Client: The residue that catches my eye at this site is a tryptophan, the very last residue of the target's chain. The target is a DUF5678 domain-containing protein from Chloroflexota, and the binder is a 68-residue miniprotein. Here are the starting sequences.
Target: MTDVMAMYKDKATRQAFISKGLEIYNSLKAQLEPAHNGEIVAIEPNSGDHVVGKTLGKADKAMFQKHPDTWVLFVRIGQPDANIPLKTW
Starting binder: MSEFEELLSEDERHALRMARKAIKELIEEFKPEELAEILADTFGGFFESPKELKEELKREVERIYSRR

Predicted complex (target, then binder):
């Protein structure tokens, strides 16, 4: 499990988490692009699980139900530079 | 609702909501100026203007800190 304080305090830790999530995004890319371009994919990097939502809020809610209280990478499909790590609860 | 928040997309508003929640969770762990910078860096990827996000978070952090 990723340490909450390390994710916020240490940019290198945060960047490593993002890179791991984007690696998974790239493995899913063929099934996500272009069909879901503009939508949000939520990726849990340790399990490799993912959920697609039409909005960030929908993806967040859906991923919380599957992986409560964990860090998830949210990526805009088709624009993976637009991503944020969030802890679900 | 702030003037900044009125101009955000739905996704940006959700991300801002999550950043504000993180402020409340972290306000005891960081200096106010540090916290705004950290959260702007963490949440900025979904925002058209990360600089404006940082300024909004600075205002929110200061407001919450002054209420403690």
């Amino acid at each position: 499990m990723t340490d909450v304080m390390a994710m916020y305090k240490d940019k290198a830790t945060r960047q490593a988490f993002i890179s791991k999530g984007l690696e998974i995004y790239n493995s899913l890319k063929a099934q996500l692009e272009p069909a879901h371009n503009g939508e949000i994919v939520a990726i849990e990097p340790n399990s490799g699980d993912h959920v697609v939502g039409k909005t960030l809020g929908k993806a967040d809610k859906a991923m919380f139900q599957k992986h409560p209280d964990t860090w998830v990478l949210f990526v805009r499909i088709g624009q993976p530079d637009a991503n944020i790590p969030l802890k679900t609860w | 609702m702030s003037e900044f928040e009125e101009l955000l997309s739905e996704d940006e508003r959700h991300a801002l909501r999550m950043a504000r929640k993180a402020i409340k969770e972290l306000i005891e762990e960081f200096k106010p100026e540090e916290l705004a910078e950290i959260l702007a860096d963490t949440f900025g990827g979904f925002f058209e203007s990360p600089k404006e996000l940082k300024e909004e978070l600075k205002r929110e952090v200061e407001r919450i800190y002054s209420r403690r």
What surrounds that tryptophan, and how firm is the evidence?

Consultant: Every structure and outcome here is computed by a prediction model; nobody has measured binding. In the starting model, the target's W89 lies against M18 and K21 on the binder's second helix. Nearby are greasy target residues such as L56 and L86, an aromatic one, Y8, and basic ones: K9, K11, R14 and R76. The binder meets them with its second and third helices and the loop between. F46, on the third helix, touches the most target residues.

Client: Then I start with that helix. Is F43M+F46Q an upgrade over the incumbent, the starting design, for binding?

Consultant: No, it's a predicted downgrade, and a large one. In the incumbent, F43 sits against the target's L86, while F46 packs among I40, L56, F74, A82, N83 and I84. The mutant gets no reliable docked arrangement, so there are no new contacts to compare. Losing two aromatic side chains, one of them to a polar glutamine, plausibly weakens a greasy contact, but the pair can't say which substitution matters more. The incumbent stays.

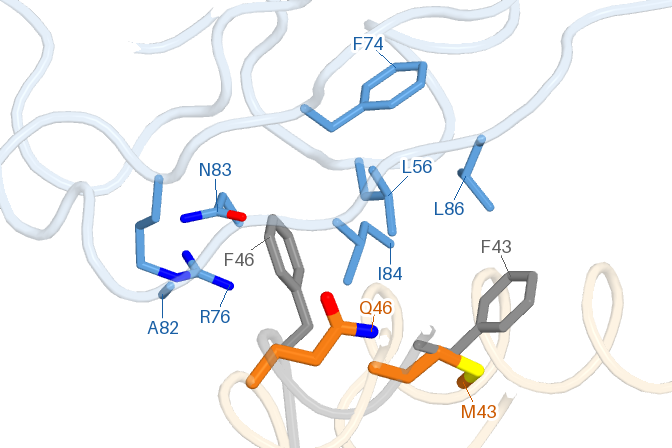
F43M+F46Q laid onto the earlier pose, with the old side chains gray, the new ones orange and target residues L56, F74, R76, A82, N83, I84 and L86 blue. Throughout, dashed lines are the polar contacts of just the one model drawn; the discussion ignores those that don't recur across predictions.

Client: Next, the second helix. Does E25R reduce the binder's affinity for the target?

Consultant: No, the model expects it to raise it. E25 makes no steady contact with the target, whereas R25 lies against W89. Around it, M18 and K21 let go of W89, M18 picks up F74, and F43 picks up I84. A likely reason is reach: arginine is longer than glutamate and can cover the tryptophan's broad ring. This mutant becomes the incumbent.

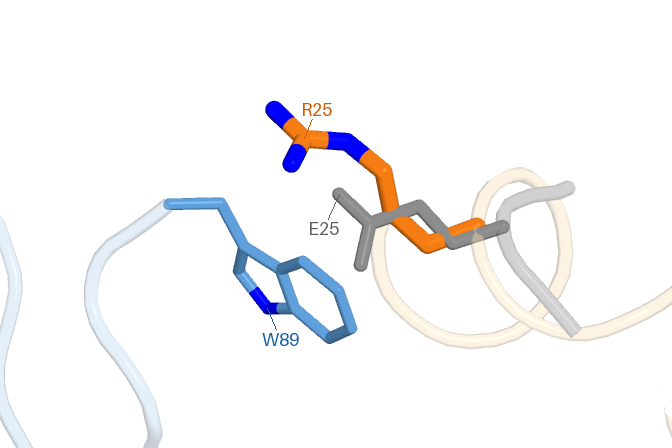
E25R beside the target's W89.

Client: I'm planning to introduce K21R, on the same helix. What happens to binding?

Consultant: Predicted binding stays put. K21 has no steady target contact in the new incumbent, and neither does R21. The substitution also keeps the positive charge, so a flat result is unsurprising. R25 remains in the incumbent, and so does K21.

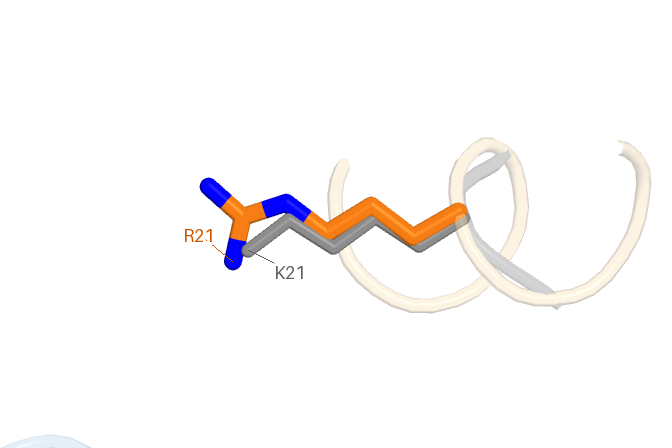
K21R, with no target residue close enough to be drawn.

Client: Tag the I38L mutant, on the third helix, with one of: better, worse, tie.

Consultant: Worse, by prediction. I38 rests on the target's Y8, and L38 does too, so the direct contact survives. Elsewhere, F46 loses its contact with R76. Isoleucine and leucine are equally large and equally greasy, so the difference may lie in their shape, though the contacts don't settle it. I38 stays.

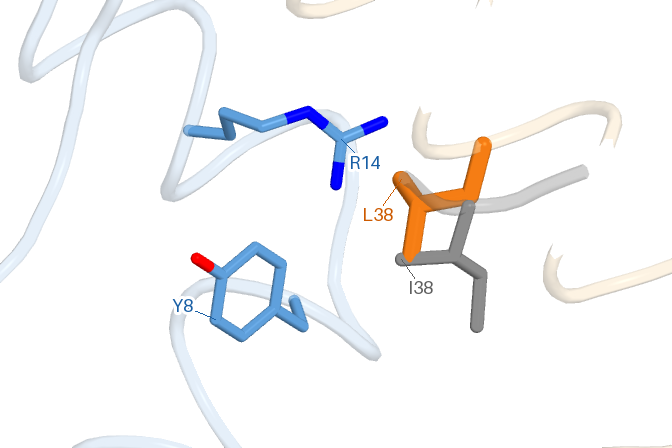
I38L near target residues Y8 and R14.

Client: Is D11E, early in the second helix, an upgrade over the incumbent for binding?

Consultant: No, the prediction is a sideways move. D11 packs on L56, hydrogen-bonds to that residue's backbone and forms a salt bridge with R76. E11 keeps the packing and the salt bridge but loses the hydrogen bond. The retained negative charge opposite R76 probably accounts for much of the tolerance. The incumbent keeps D11.

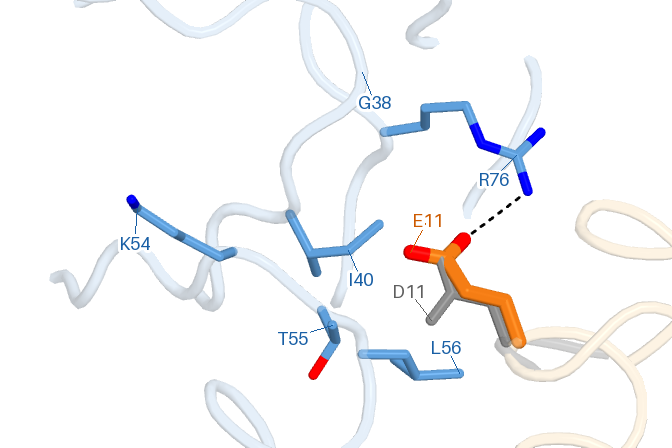
D11E with target residues G38, I40, K54, T55, L56 and R76.

Client: Back to the third helix. Does F43N reduce the binder's affinity for the target?

Consultant: Yes, the model has it reducing affinity greatly. F43 packs on I84 and L86, two greasy target residues. With N43, the model no longer settles on a trustworthy docked arrangement. Asparagine is smaller and polar, a poor substitute for an aromatic ring against such neighbors. This is a single substitution, so the loss does belong to position 43. F43 stays.

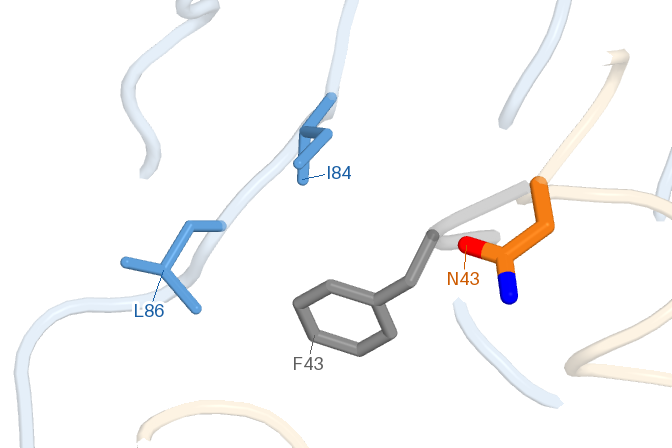
F43N, laid onto the earlier pose, with target residues I84 and L86.

Client: I'm planning to introduce I38E+F46Y. What happens to binding?

Consultant: Predicted binding decreases. E38 gives up I38's packing on Y8 and forms a salt bridge with R14 instead. Y46 keeps all of F46's contacts: I40, L56, R76, A82, N83 and I84. The backbone of E29 also gains a hydrogen bond to K9. One possibility is that the new charge pair doesn't repay the lost greasy contact at Y8, but the two substitutions come together, so neither can be blamed alone. The incumbent is unchanged.

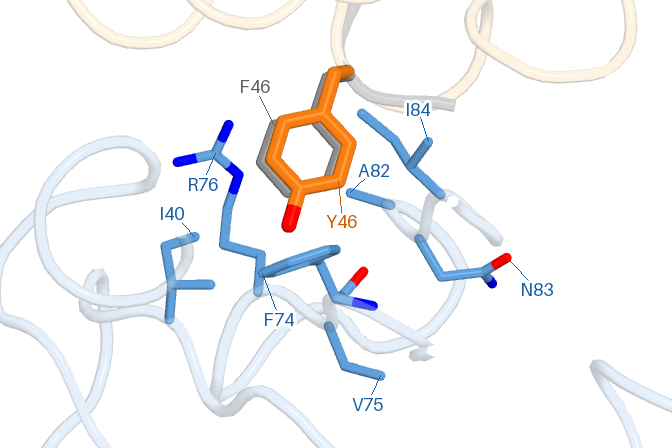
The F46Y part of the mutant, with target residues I40, F74, V75, R76, A82, N83 and I84.

Client: Tag the I38V mutant with one of: better, worse, tie.

Consultant: A predicted tie. V38 still packs on Y8, and the E29 backbone again gains a hydrogen bond to K9. Valine is slightly smaller than isoleucine but just as nonpolar, and it branches at the same point, which may be why it is tolerated where leucine is not. I38 remains in the incumbent.

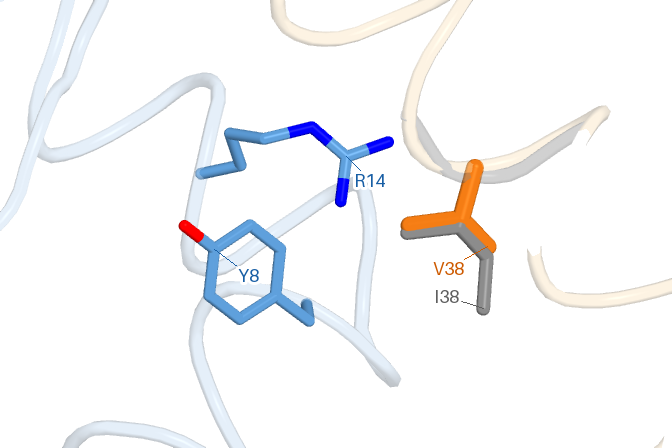
I38V near target residues Y8 and R14.

Client: Is I38A+G45E an upgrade over the incumbent for binding?

Consultant: No, it's a large downgrade in the prediction. The binder docks differently here. A38 touches L86 and W89 rather than Y8, and E45 forms a salt bridge with K87, where G45 has only marginal contact with D81, A82 and N83. Alanine offers much less greasy surface than isoleucine, which may loosen the original placement, but the pair doesn't separate that from the effect of adding a charge at 45. Neither substitution is kept.

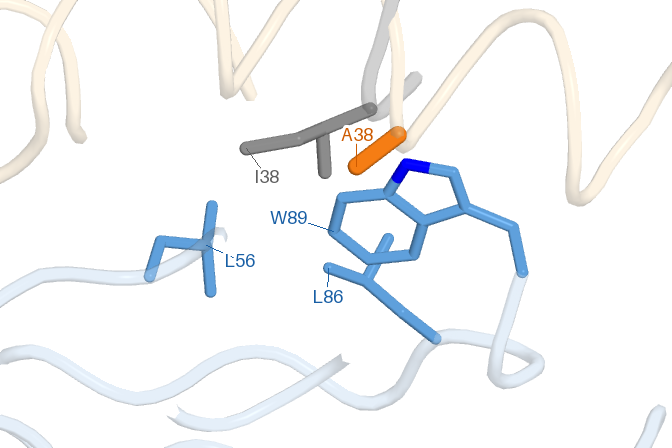
The I38A part of the mutant, with the old binder laid onto the new pose and target residues L56, L86 and W89.

Client: Does L26M+I38L, one substitution on each helix, reduce the binder's affinity for the target?

Consultant: Yes, the model expects a reduction. L26 and I38 both pack on Y8, and so do M26 and L38. The losses are elsewhere: D41 drops its salt bridge with K11, T42 leaves R14 and F46 leaves R76. I38L is already predicted to be worse by itself, so it may explain some of this; the pair alone says nothing about L26M's share. The incumbent stands.

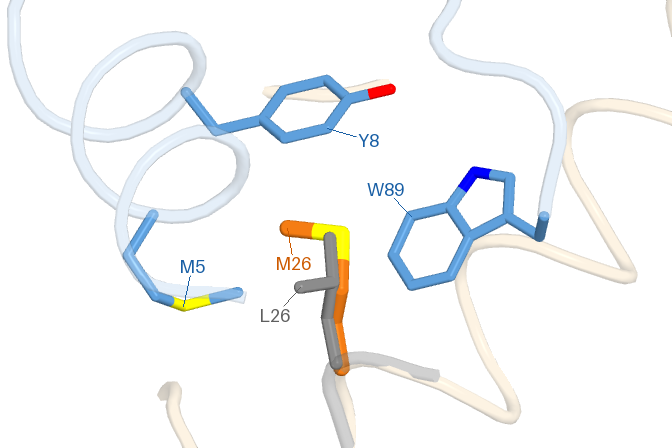
The L26M part of the mutant, with target residues M5, Y8 and W89.

Client: I'm planning to introduce H14T on the second helix. What happens to binding?

Consultant: Binding stays put in the prediction. H14 packs on L56, G57 and D60 and hydrogen-bonds to D60; the smaller T14 keeps only L56. M18 also loses F74. Losing that much contact without a penalty suggests that H14 contributes little to the predicted strength. The incumbent still carries H14.

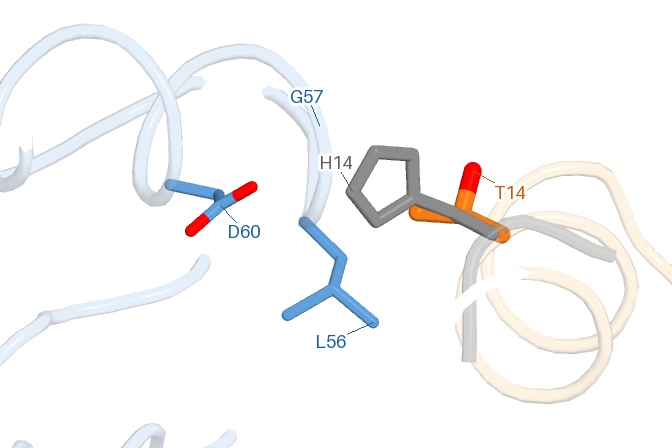
H14T with target residues L56, G57 and D60.

Client: And a larger side chain there: tag the H14Y mutant with one of: better, worse, tie.

Consultant: Tie, as modelled. Y14 reproduces H14's contacts, including the hydrogen bond to D60. Meanwhile M18 lets go of L56, D60 and F74. Tyrosine, like histidine, is aromatic and can hydrogen-bond, which fits the preserved contacts. H14 stays.

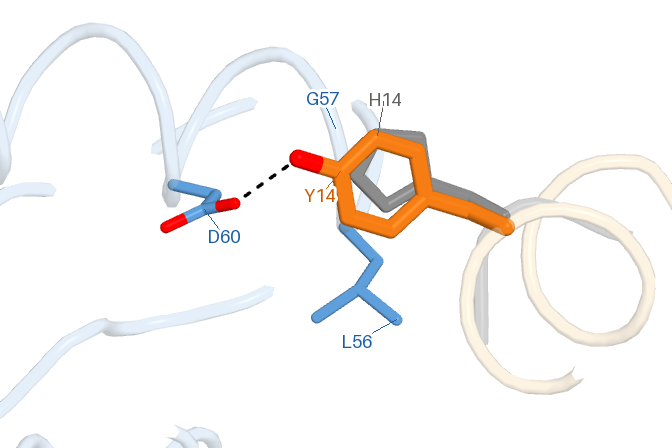
H14Y with target residues L56, G57 and D60.

Client: Now the loop between the helices. Is F30Y an upgrade over the incumbent for binding?

Consultant: No, it's a predicted downgrade. F30 packs on M5 and K9; Y30 keeps both and adds Y8. The contact list therefore doesn't explain the drop. Tyrosine's extra hydroxyl makes it more polar, which may cost something beside M5, but that is only a guess. F30 stays.

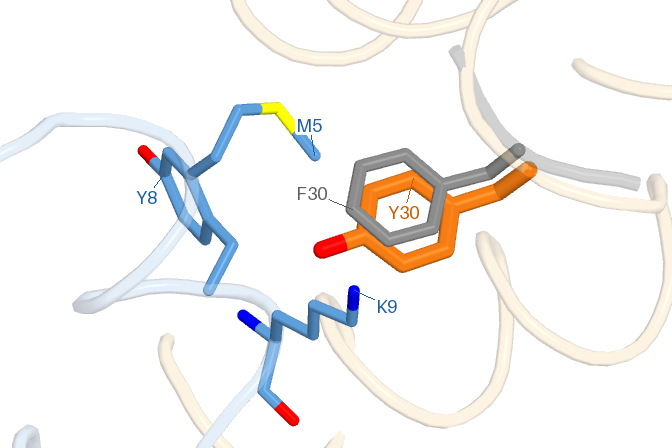
F30Y with target residues M5, Y8 and K9.

Client: Does M18Y, on the second helix, reduce the binder's affinity for the target?

Consultant: No, the prediction leaves it as is. M18 packs on L56, D60, F74 and L86. Y18 keeps D60 and L86 and adds a hydrogen bond to D60, but loses L56 and F74. F43 also loses I84, and F46 loses R76. The polar gain may offset the lost packing. M18 remains in the incumbent.

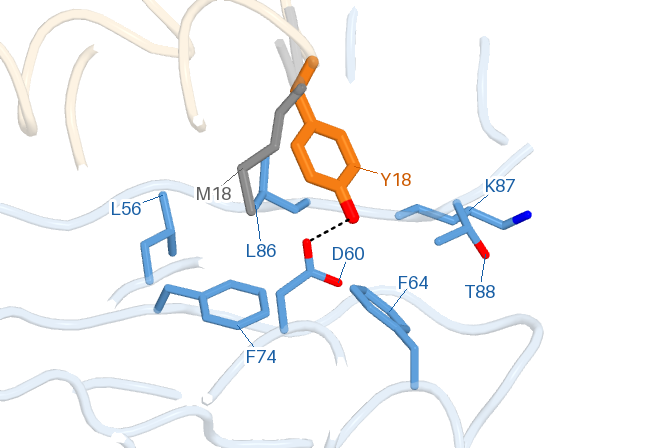
M18Y with target residues L56, D60, F64, F74, L86, K87 and T88.

Client: I'm planning to introduce L26M by itself. What happens to binding?

Consultant: Predicted binding decreases. M26 still packs on Y8, just as L26 does, and no other contact changes, so the contacts offer no explanation. Methionine is more flexible than leucine, which might make it a less settled partner for the ring. This shows that L26M, like I38L, is predicted to hurt without its partner. L26 stays.

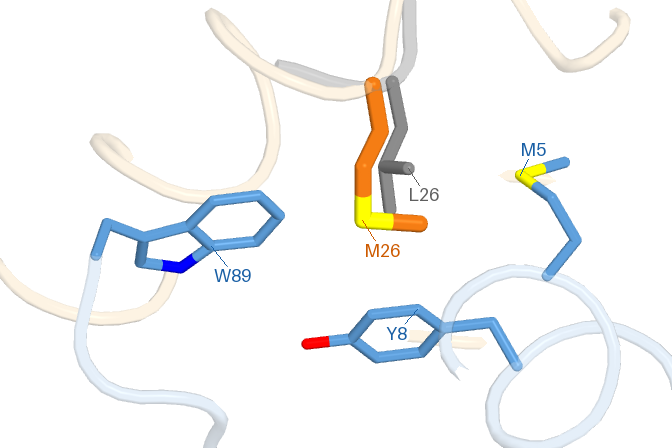
L26M, as a single substitution, with target residues M5, Y8 and W89.

Client: Tag the T42I mutant, on the third helix, with one of: better, worse, tie.

Consultant: Better, in the model's ranking. T42 packs on R14 and P85; I42 keeps both and adds Y8, while L39 gives up its own contact with Y8. Isoleucine is larger and greasier than threonine, which suits the ring of Y8 and the nonpolar P85. The incumbent now carries R25 and I42.

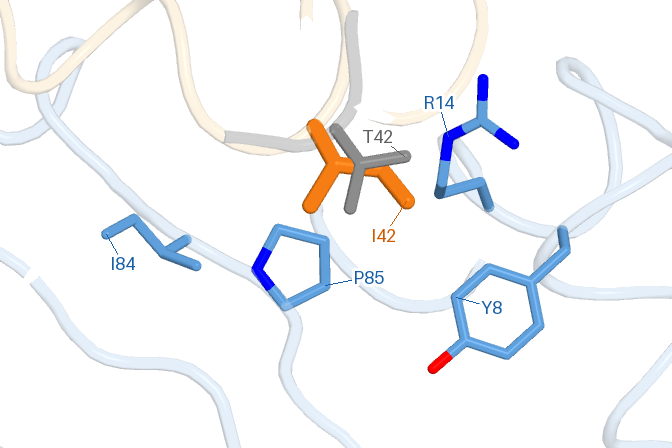
T42I with target residues Y8, R14, I84 and P85.

Client: With that in place, is L26I an upgrade over the incumbent for binding?

Consultant: No, the model calls it a downgrade. I26 still packs on Y8, and L39 regains its contact there, so contacts don't account for the result. Leucine and isoleucine match in size and greasiness, leaving shape as the likeliest difference. L26 stays.

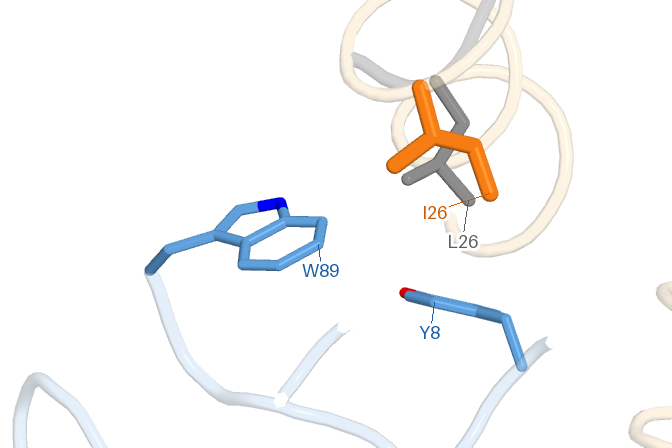
L26I with target residues Y8 and W89.

Client: Does K21R+A22E, two neighbors on the second helix, reduce the binder's affinity for the target?

Consultant: No, it's predicted to raise it. Neither K21 nor A22 has a steady target contact. In the mutant, R21 forms a salt bridge with D60, while E22 hydrogen-bonds to Y8 and packs on L86. D41 also adds packing on K11 nearby. New polar and charged partners plausibly help, but A22E is never tried alone. K21R alone was flat in an earlier incumbent, where it made no contact, so the gain may come from E22 or from the combination. Both substitutions are carried forward.

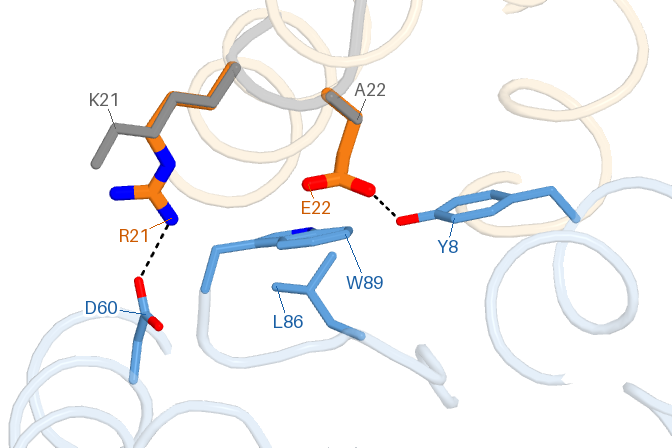
K21R+A22E with target residues Y8, D60, L86 and W89.

Client: So which design is the overall best, and how does it compare with the start?

Consultant: It is this incumbent, with K21R, A22E, E25R and T42I. The model ranks it far better than the starting design and is confident in its docked arrangement.
Best design: MSEFEELLSEDERHALRMARREIKRLIEEFKPEELAEILADIFGGFFESPKELKEELKREVERIYSRR

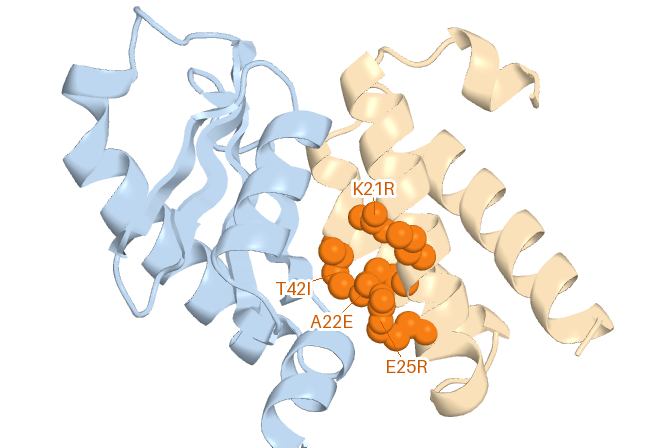
The whole complex, with the target pale blue, the binder pale orange and the side chains that differ from the start shown as orange spheres.

Client: What, then, does this target want from a binder?

Consultant: The predictions favor a greasy core with charges matched around it. On the third helix, F43 and F46 cover I84 and the neighboring pocket. Asparagine at 43 is heavily penalized; the evidence at 46 comes only from paired substitutions, so keeping phenylalanine there is the cautious choice.

Around Y8, the predictions favor leucine at 26, isoleucine or valine at 38, and isoleucine at 42. Methionine or isoleucine at 26 and leucine at 38 look worse despite touching the same tyrosine, so keeping a contact is no guarantee. In the loop, phenylalanine is preferred to tyrosine at 30.

For charge, an acid at 11 suits R76, with aspartate and glutamate ranking alike, and D41 faces K11 and R14. Arginine at 25 covers W89. Arginine at 21 with glutamate at 22 is favored as a pair, its credit still unresolved. Positions 14 and 18 tolerate the changes tried, so they offer room to vary.

What the predictions advise against is putting a polar side chain at 43, or assuming that a new salt bridge makes up for lost greasy packing: both mutants that replace I38 while gaining one rank lower, though each carries a second substitution.